The binder covers a patch of a DUF6908 domain-containing protein from Halorientalis persicus where helices and strands bring together aromatic, aliphatic and charged side chains.

Target sequence: MQFPMGTIRQILAAHGIDSIDDLEVNDPVTVSPPAFEDLTIERIGDDLVAVGHYYIQRGDQMCDPEITFKETDDRWRPVEYIHHPLGKQRFDESGLMEVQQFISSWDSRLEKQGFVRAAEQDANSGEEQS

Starting antibody Fv, heavy and light variable domains: VH: EVQLVESGGGLIQPGGSLRLSCVVSGFPVDFHAMSWIRQAPGKGLEWVSVIDPIGDTDYADSVKGRFTISRDSSQNTLYLQMNSLRAEDTAVYYCARIYFWDIAWGQGTLVTVSS VL: DIQMTQSPSPLSASVGDRVTITCQASQDISYYLNWYQQKPGKAPKLLIHDADNLQAGVPSRFSGSGSGTDFTFTISSLQPEDIATYYCQQRKNSPLTFGGGTKVEIK

Computed backbone of the complex, before any changes:
């Protein structure tokens, strides 16, 4: 099974989750590297995974941005894009082709910014204390 | 450090074309929403154009069809192509980054459209 | 596009006065409204985001309130360094339009 963001797979693996399919619904994984905004990965339905950066605005969680992926036939495709700072939302059940380049750039940037290392440190801290 | 530096302003005749540049540092130009905002002499702020992280663009009605916002991630630069310029386009043009509720501004570049 | 109507413009007041500026949106923008201060020759500076959230480092004499279509910006005790033009801006939907500005002067 292939997820369009390889860094997301590495983050989940650091948390003992070998596959997107093993991620529990409504049990988000949040990674908080130094100097960068948190990244959250959440299965929001049987075939839906949301990946995003969020901020709190008057108690509401806001997206900057969020992309939701849908699985069909062991393939995950982006179907929703939300960008609250500009009040924008895009949805296409058949796939958002216009976000593909952004996803690739985003994936590479998350790796360079140390999100995988941060996820590994979270897991190791829990194990070392026990 | 976040920095935004505009350039390319100058004097141009009505009907002419001009391209503004904004070189940014401290963040990648293609990962944040970027905007052009202008201010005519002695007047208020006017939103001109925006491009979001996925490349989706919007324009003020007054410039739609004449101005084009774009970016080049390899040069970390935002552009505004301005065609069919009019006297009312005379303004200081600011480059801006939108991140959550915050807007970081450049110092602006002056465009004067005059015969 | 969402139209933003700002008043008064201009405004004159004495040092120590309470100054009030209002901003009205042409449609419901919830609390997605920012206030900026601009001094001559400078880029605008964000003072208040989302109607009433004061930016770090901004003096507490500045405040904001409102939601929906009607918003208020207040300087509780005007100081000489507060001479500037103040702008509201909606952030509900692109394009992120501005009010016409209020130039605040000392008598």
């Amino acid at each position: 099974m292939q997820f369009p963001m390889g860094t997301i797979r590495q983050i989940l693996a650091a948390h003992g989750i070998d596959s997107i399919d093993d991620l529990e619904v409504n049990d988000p994984v949040t990674v908080s590297p130094p100097a960068f905004e948190d990244l959250t990965i959440e299965r929001i339905g049987d075939d839906l995974v949301a990946v995003g950066h969020y901020y709190i605005q008057r108690g509401d969680q806001m997206c900057d941005p969020e992309i939701t992926f849908k699985e069909t036939d062991d393939r995950w495709r982006p179907v929703e894009y939300i960008h609250h700072p500009l009040g924008k939302q895009r949805f296409d059940e058949s796939g958002l082709m216009e976000v593909q380049q952004f996803i690739s750039s985003w994936d590479s940037r998350l790796e360079k910014q140390g999100f995988v290392r941060a996820a590994e440190q979270d897991a190791n801290s829990g194990e070392e204390q026990s | 450090e976040v920095q935004l530096v505009e350039s390319g302003g100058g004097l141009i005749q009505p009907g002419g074309s001009l391209r503004l540049s904004c070189v940014v540092s401290g963040f990648p130009v293609d990962f944040h929403a970027m905007s052009w905002i202008r201010q005519a002499p002695g007047k208020g702020l006017e939103w001109v154009s925006v491009i979001d992280p996925i490349g989706d663009t919007d324009y003020a009605d007054s410039v739609k069809g004449r101005f084009t916002i774009s970016r080049d991630s390899s040069q970390n630069t935002l552009y505004l192509q301005m065609n069919s310029l009019r006297a009312e386009d005379t303004a200081v043009y600011y480059c801006a980054r939108i991140y959550f509720w915050d807007i970081a501004w450049g110092q602006g570049t002056l465009v004067t459209v005059s015969s | 596009d969402i139209q933003m109507t700002q008043s008064p413009s201009p405004l004159s007041a004495s040092v120590g006065d309470r100054v009030t500026i209002t901003c009205q949106a042409s449609q419901d923008i919830s609390y997605y409204l920012n206030w900026y201060q601009q001094k001559p020759g400078k880029a605008p500076k964000l003072l208040i985001h989302d109607a009433d959230n004061l930016q770090a480092g901004v003096p507490s004499r500045f405040s904001g309130s409102g939601s929906g279509t009607d918003f208020t910006f207040t300087i509780s005790s005007l100081q000489p360094e507060d001479i500037a033009t103040y702008y509201c801006q909606q952030r509900k939907n692109s394009p992120l339009t501005f009010g016409g500005g209020t130039k605040v002067e000392i008598k």

Numbering is sequential along each chain. All structures and outcomes here come from computer prediction, and nothing is measured in the lab. Each mutant is compared with the parent, the best design up to that point.

## Mutant 1: light Ser94Glu

Light Ser94, in CDR-L3, shares a backbone hydrogen bond with target Leu86. Relative to the parent, Ser94Glu is predicted to be detrimental to binding.

The glutamate forms a salt bridge with target Lys88, but heavy Asp58 loses its own. The Leu86 bond and two hydrogen bonds to target Gln57 also disappear. The new charge seems to compete for an occupied partner.

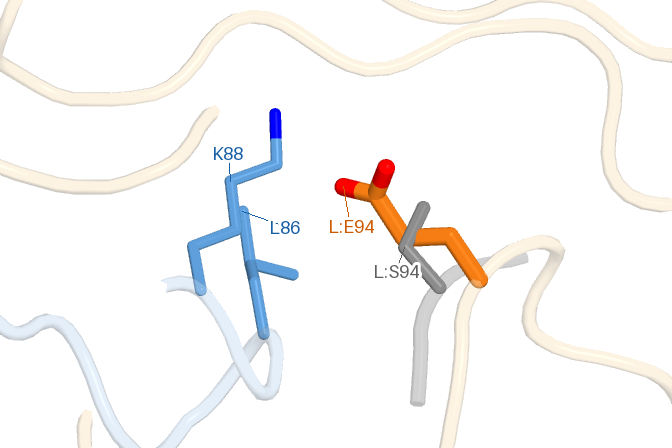
Light Ser94Glu beside target Leu86 and Lys88, with the old side chain gray, the new one orange and the target blue. Dashes in these pictures mark polar contacts in a single prediction; a bond that most other predictions lack is treated as absent in the text.

## Mutant 2: light Arg91Tyr

Light Arg91, also in CDR-L3, only grazes target Pro85. If it becomes tyrosine, the antibody is expected to bind far worse.

No reliable complex emerges. So faint a contact cannot explain the drop; the arginine may instead support the surrounding loops.

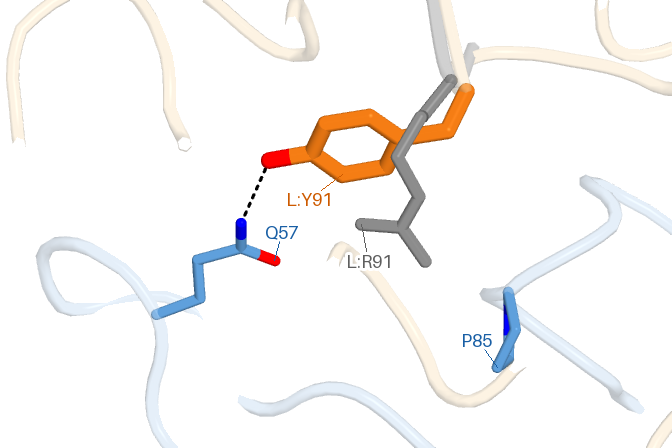
Light Arg91Tyr with target Gln57 and Pro85.

## Mutant 3: heavy Ile54Pro, light Asn53Val

Heavy Ile54, in CDR-H2, rests against target Tyr81, Val99 and Phe102, while light Asn53, in CDR-L2, brushes target Arg58. With both mutations in place, the modelled binder roughly matches the parent.

Proline covers the same hydrophobic patch, and valine makes no lasting contact. Extra packing on target Leu86 may offset the loss of two links, from heavy Asp52 to target Tyr81 and from heavy Asp58 to target Lys88. The parent stays.

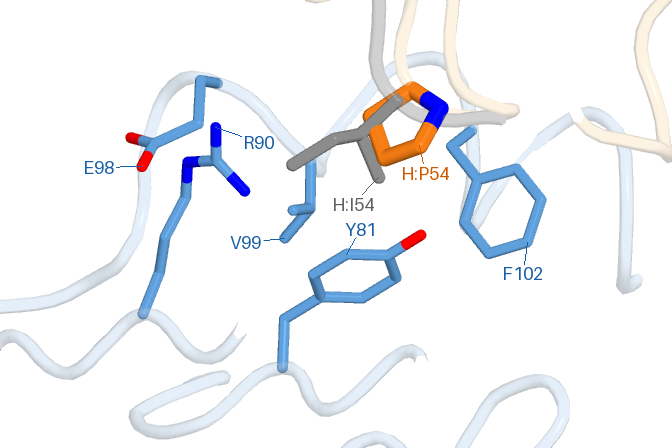
Heavy Ile54Pro with target Tyr81, Val99 and Phe102.

## Mutant 4: heavy Ala33Ser, heavy Phe100Trp

Heavy Ala33, in CDR-H1, touches target Leu86. Heavy Phe100, in CDR-H3, lies against target Glu37, Tyr55 and Asp64, with a backbone hydrogen bond to Asp64. Together, the mutations sharply reduce predicted binding.

The complex has no dependable pose. A hydroxyl beside leucine or an oversized ring could be responsible, but the two cannot be separated.

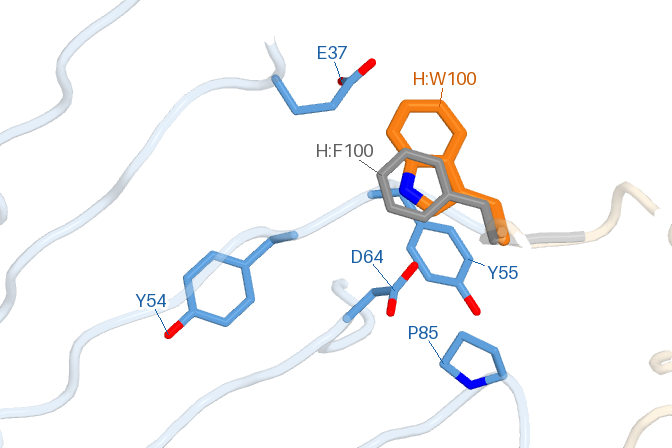
Heavy Phe100Trp with target Glu37, Tyr55 and Asp64.

## Mutant 5: heavy Asp52Asn

Heavy Asp52, in CDR-H2, hydrogen-bonds to target Tyr81. Introducing asparagine is predicted to lower binding greatly.

The model finds no convincing placement. Asparagine keeps the size but drops the charge, which may matter with target Lys88 nearby. The Tyr81 bond alone is an unlikely explanation, since mutant 3 loses it with little net effect.

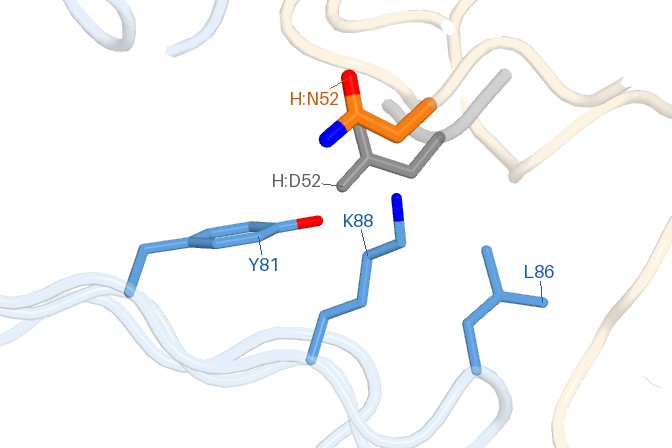
Heavy Asp52Asn, overlaid on the parent's pose, with target Tyr81, Leu86 and Lys88.

## Mutant 6: light Lys92Arg

Light Lys92, in CDR-L3, skims target Leu86 and Gly87. Lys92Arg is computed to be about neutral for binding.

Arginine just reaches Gly87. Swapping positive side chains at the rim probably changes little, and the lysine stays.

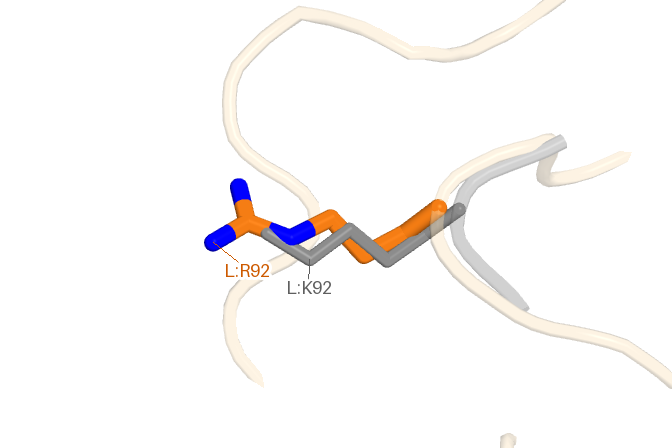
Light Lys92Arg, with no target residue near enough to draw.

## Mutant 7: heavy Pro28Asp

Heavy Pro28, in CDR-H1, leans on target Arg109. If it becomes aspartate, the antibody is predicted to bind better.

Aspartate keeps that packing and adds a salt bridge to Arg109 and a hydrogen bond to target Gln113. The gain plausibly comes from giving the arginine a complementary charge. This mutant becomes the parent.

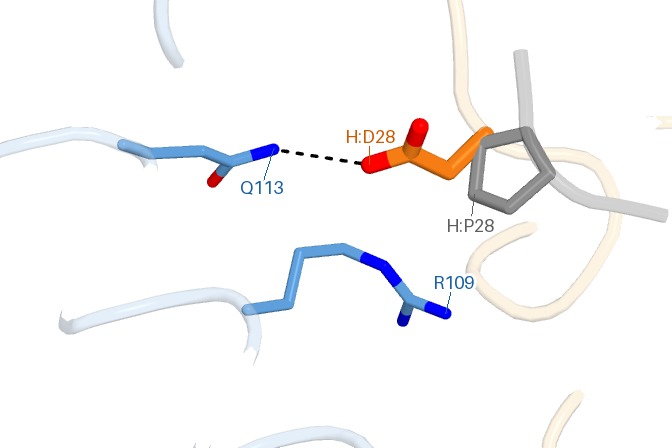
Heavy Pro28Asp with target Arg109 and Gln113.

## Mutant 8: heavy Asp52Tyr

Heavy Asp52 still hydrogen-bonds to target Tyr81. With tyrosine in its place, the binder appears in the model to fall far short of the parent.

Again the pose is unresolved. Both replacements remove the negative charge, suggesting that the carboxylate matters, and tyrosine may also crowd the site.

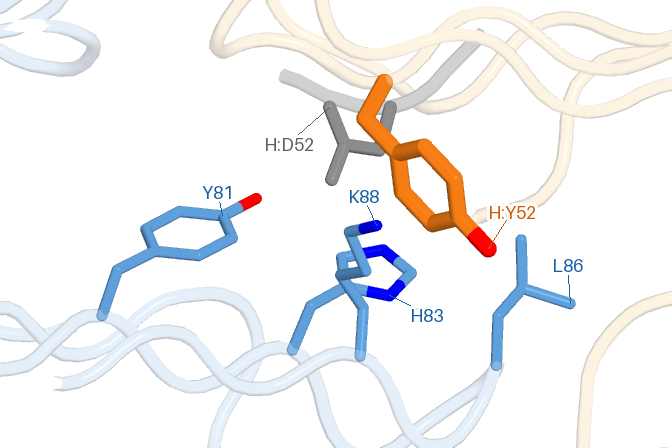
Heavy Asp52Tyr with target Tyr81, His83, Leu86 and Lys88.

## Mutant 9: light Leu96His

Light Leu96, in CDR-L3, contacts target Leu86. In this binder, Leu96His hardly alters predicted binding.

Histidine also packs on Leu86, which may be all this position needs. Heavy Asp56 gains contact with target Lys88, while the hydrogen bonds from heavy Asp28 to target Gln113 and from light Ser94 to Leu86 lapse. The parent keeps its leucine.

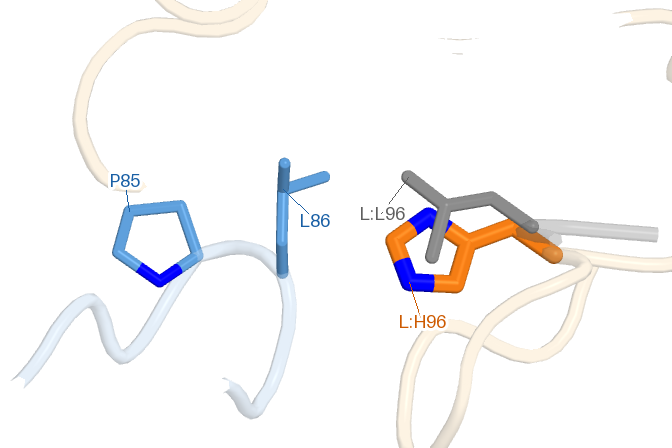
Light Leu96His with target Pro85 and Leu86.

## Mutant 10: heavy Phe31Tyr, light Ser94Asn

Heavy Phe31, in CDR-H1, nestles against target Phe102, Trp106 and Arg109, and light Ser94 has its backbone bond to target Leu86. Introducing both mutations is expected to lower binding steeply.

Tyrosine hydrogen-bonds to target His53 and Trp106 but leaves Phe102. Asparagine loses the backbone bond, light Leu96 comes off Leu86, and heavy Asp58 loses target Lys88. New polar bonds apparently fail to repay the lost contacts, though neither mutation can be singled out.

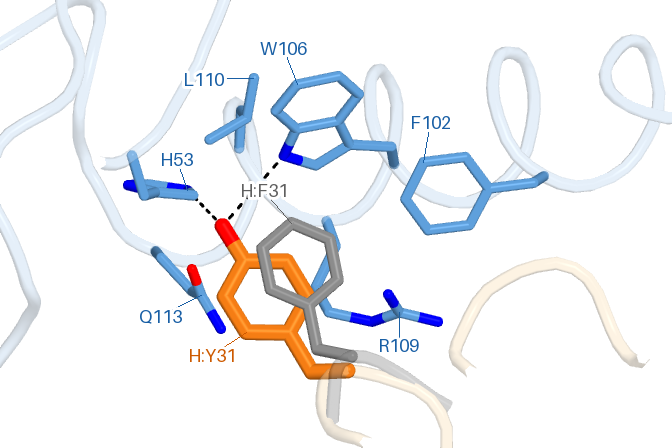
Heavy Phe31Tyr with target His53, Phe102, Trp106 and Arg109.

## Mutant 11: heavy Ala33Val, heavy Ile54Val

Heavy Ala33 meets target Leu86, and heavy Ile54 covers target Tyr81, Val99 and Phe102. The pair of valines is predicted to be highly detrimental to binding.

No trustworthy complex results. Position 54 accommodates the smaller proline in mutant 3, whereas both mutants that enlarge Ala33 fare badly. This hints at tight space around the alanine, although it is never changed alone.

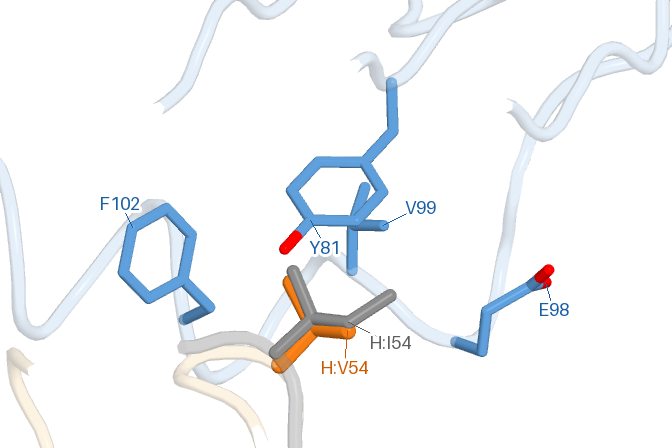
Heavy Ile54Val with target Tyr81, Val99 and Phe102.

## Mutant 12: heavy Tyr99Phe, heavy Phe100Lys

In CDR-H3, heavy Tyr99 packs against and hydrogen-bonds to target Glu37. Heavy Phe100 now touches target Tyr54, Tyr55 and Asp64. If both mutations are made, the antibody is expected to bind better.

Phe99 keeps the packing without the hydrogen bond. Lys100 forms a salt bridge with Glu37 while retaining the Tyr55 contact and the backbone bond to Asp64. Packing on target Leu86 grows, and heavy Asp28 lets go of target Gln113. A positive charge plausibly suits this acidic corner, but the credit belongs to the pair, and both enter the parent.

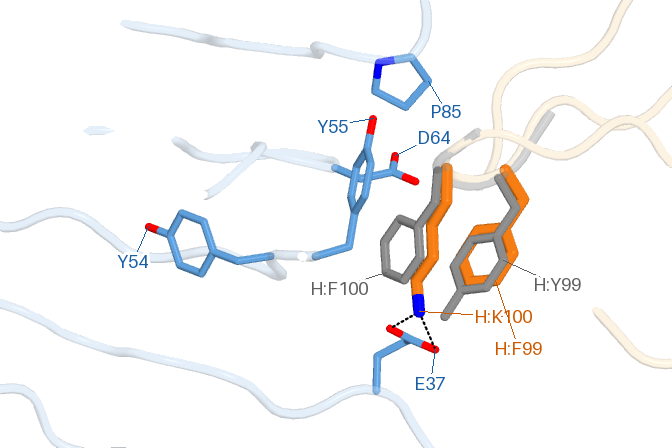
Heavy Tyr99Phe and Phe100Lys with target Glu37, Tyr55 and Asp64.

## Mutant 13: heavy Ile54Phe

Heavy Ile54 still sits on target Tyr81, Val99 and Phe102. With phenylalanine there, the modelled binder underperforms the parent.

The ring reaches further, to target Pro65 and Ile67, and heavy Asp52 trades its Tyr81 hydrogen bond for a salt bridge with target Lys88. Despite the wider contact, the bulk may strain the loop's fit.

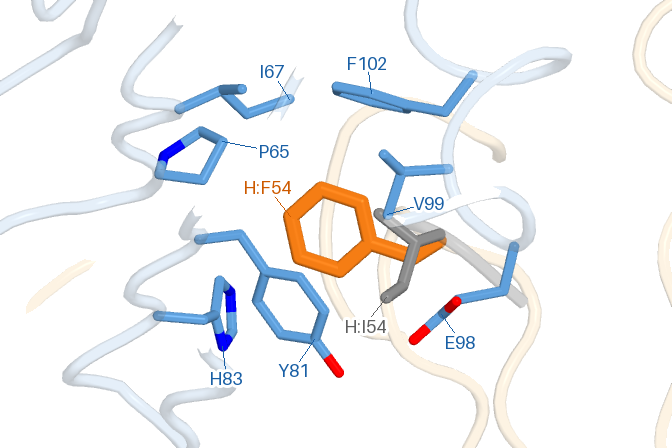
Heavy Ile54Phe with target Pro65, Ile67, Tyr81, Val99 and Phe102.

## Mutant 14: heavy Phe31Leu

Heavy Phe31 packs against target Phe102, Trp106 and Arg109. In this binder, Phe31Leu boosts predicted binding.

Leucine keeps all three partners and adds target Ser105, while heavy Asp28 regains its bond to target Gln113. A smaller nonpolar side chain may settle more closely against this helix. The mutation is kept.

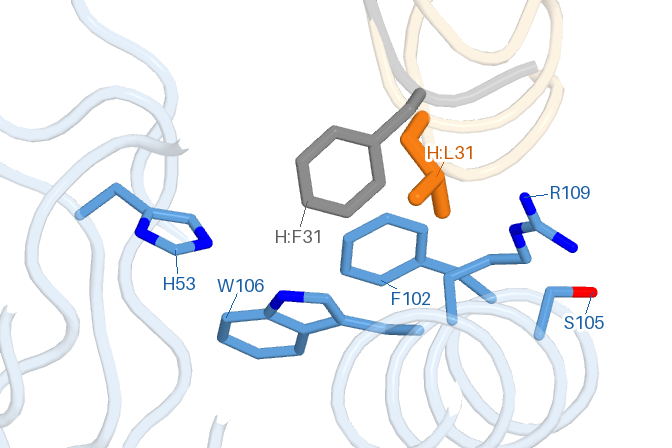
Heavy Phe31Leu with target Phe102, Ser105, Trp106 and Arg109.

## What the predictions favor

The best design carries heavy Pro28Asp, Phe31Leu, Tyr99Phe and Phe100Lys. It has a confidently modelled interface and is predicted to bind far better than the start.

Final sequence: VH: EVQLVESGGGLIQPGGSLRLSCVVSGFDVDLHAMSWIRQAPGKGLEWVSVIDPIGDTDYADSVKGRFTISRDSSQNTLYLQMNSLRAEDTAVYYCARIFKWDIAWGQGTLVTVSS VL: DIQMTQSPSPLSASVGDRVTITCQASQDISYYLNWYQQKPGKAPKLLIHDADNLQAGVPSRFSGSGSGTDFTFTISSLQPEDIATYYCQQRKNSPLTFGGGTKVEIK

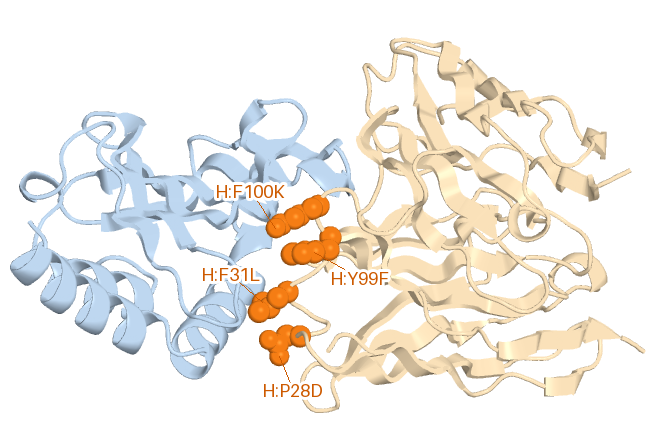
The final complex, with the target pale blue, the binder pale orange and the mutated side chains as orange spheres.

The predictions favor moderately sized nonpolar side chains at heavy 31 and 54, flanking target Phe102. Target Leu86 is best left enclosed by heavy Ala33, Val50 and Ile98 and light Ser94 and Leu96.

Around this core, the models favor complementary charges: heavy Asp28 for target Arg109, heavy Asp52 and Asp56 for target Lys88 and Arg90, and heavy Lys100, alongside Phe99, for target Glu37. Light Tyr31, Tyr32, Asp50 and Asp52 hold the target's Gln57 and Arg58 region, though they go untested.

The predictions argue against removing the charge at heavy 52, placing phenylalanine at heavy 54 or tyrosine at light 91, and adding a competing acid at light 94. More tentatively, they discourage enlarging heavy Ala33 or putting a hydroxyl on the ring at heavy 31.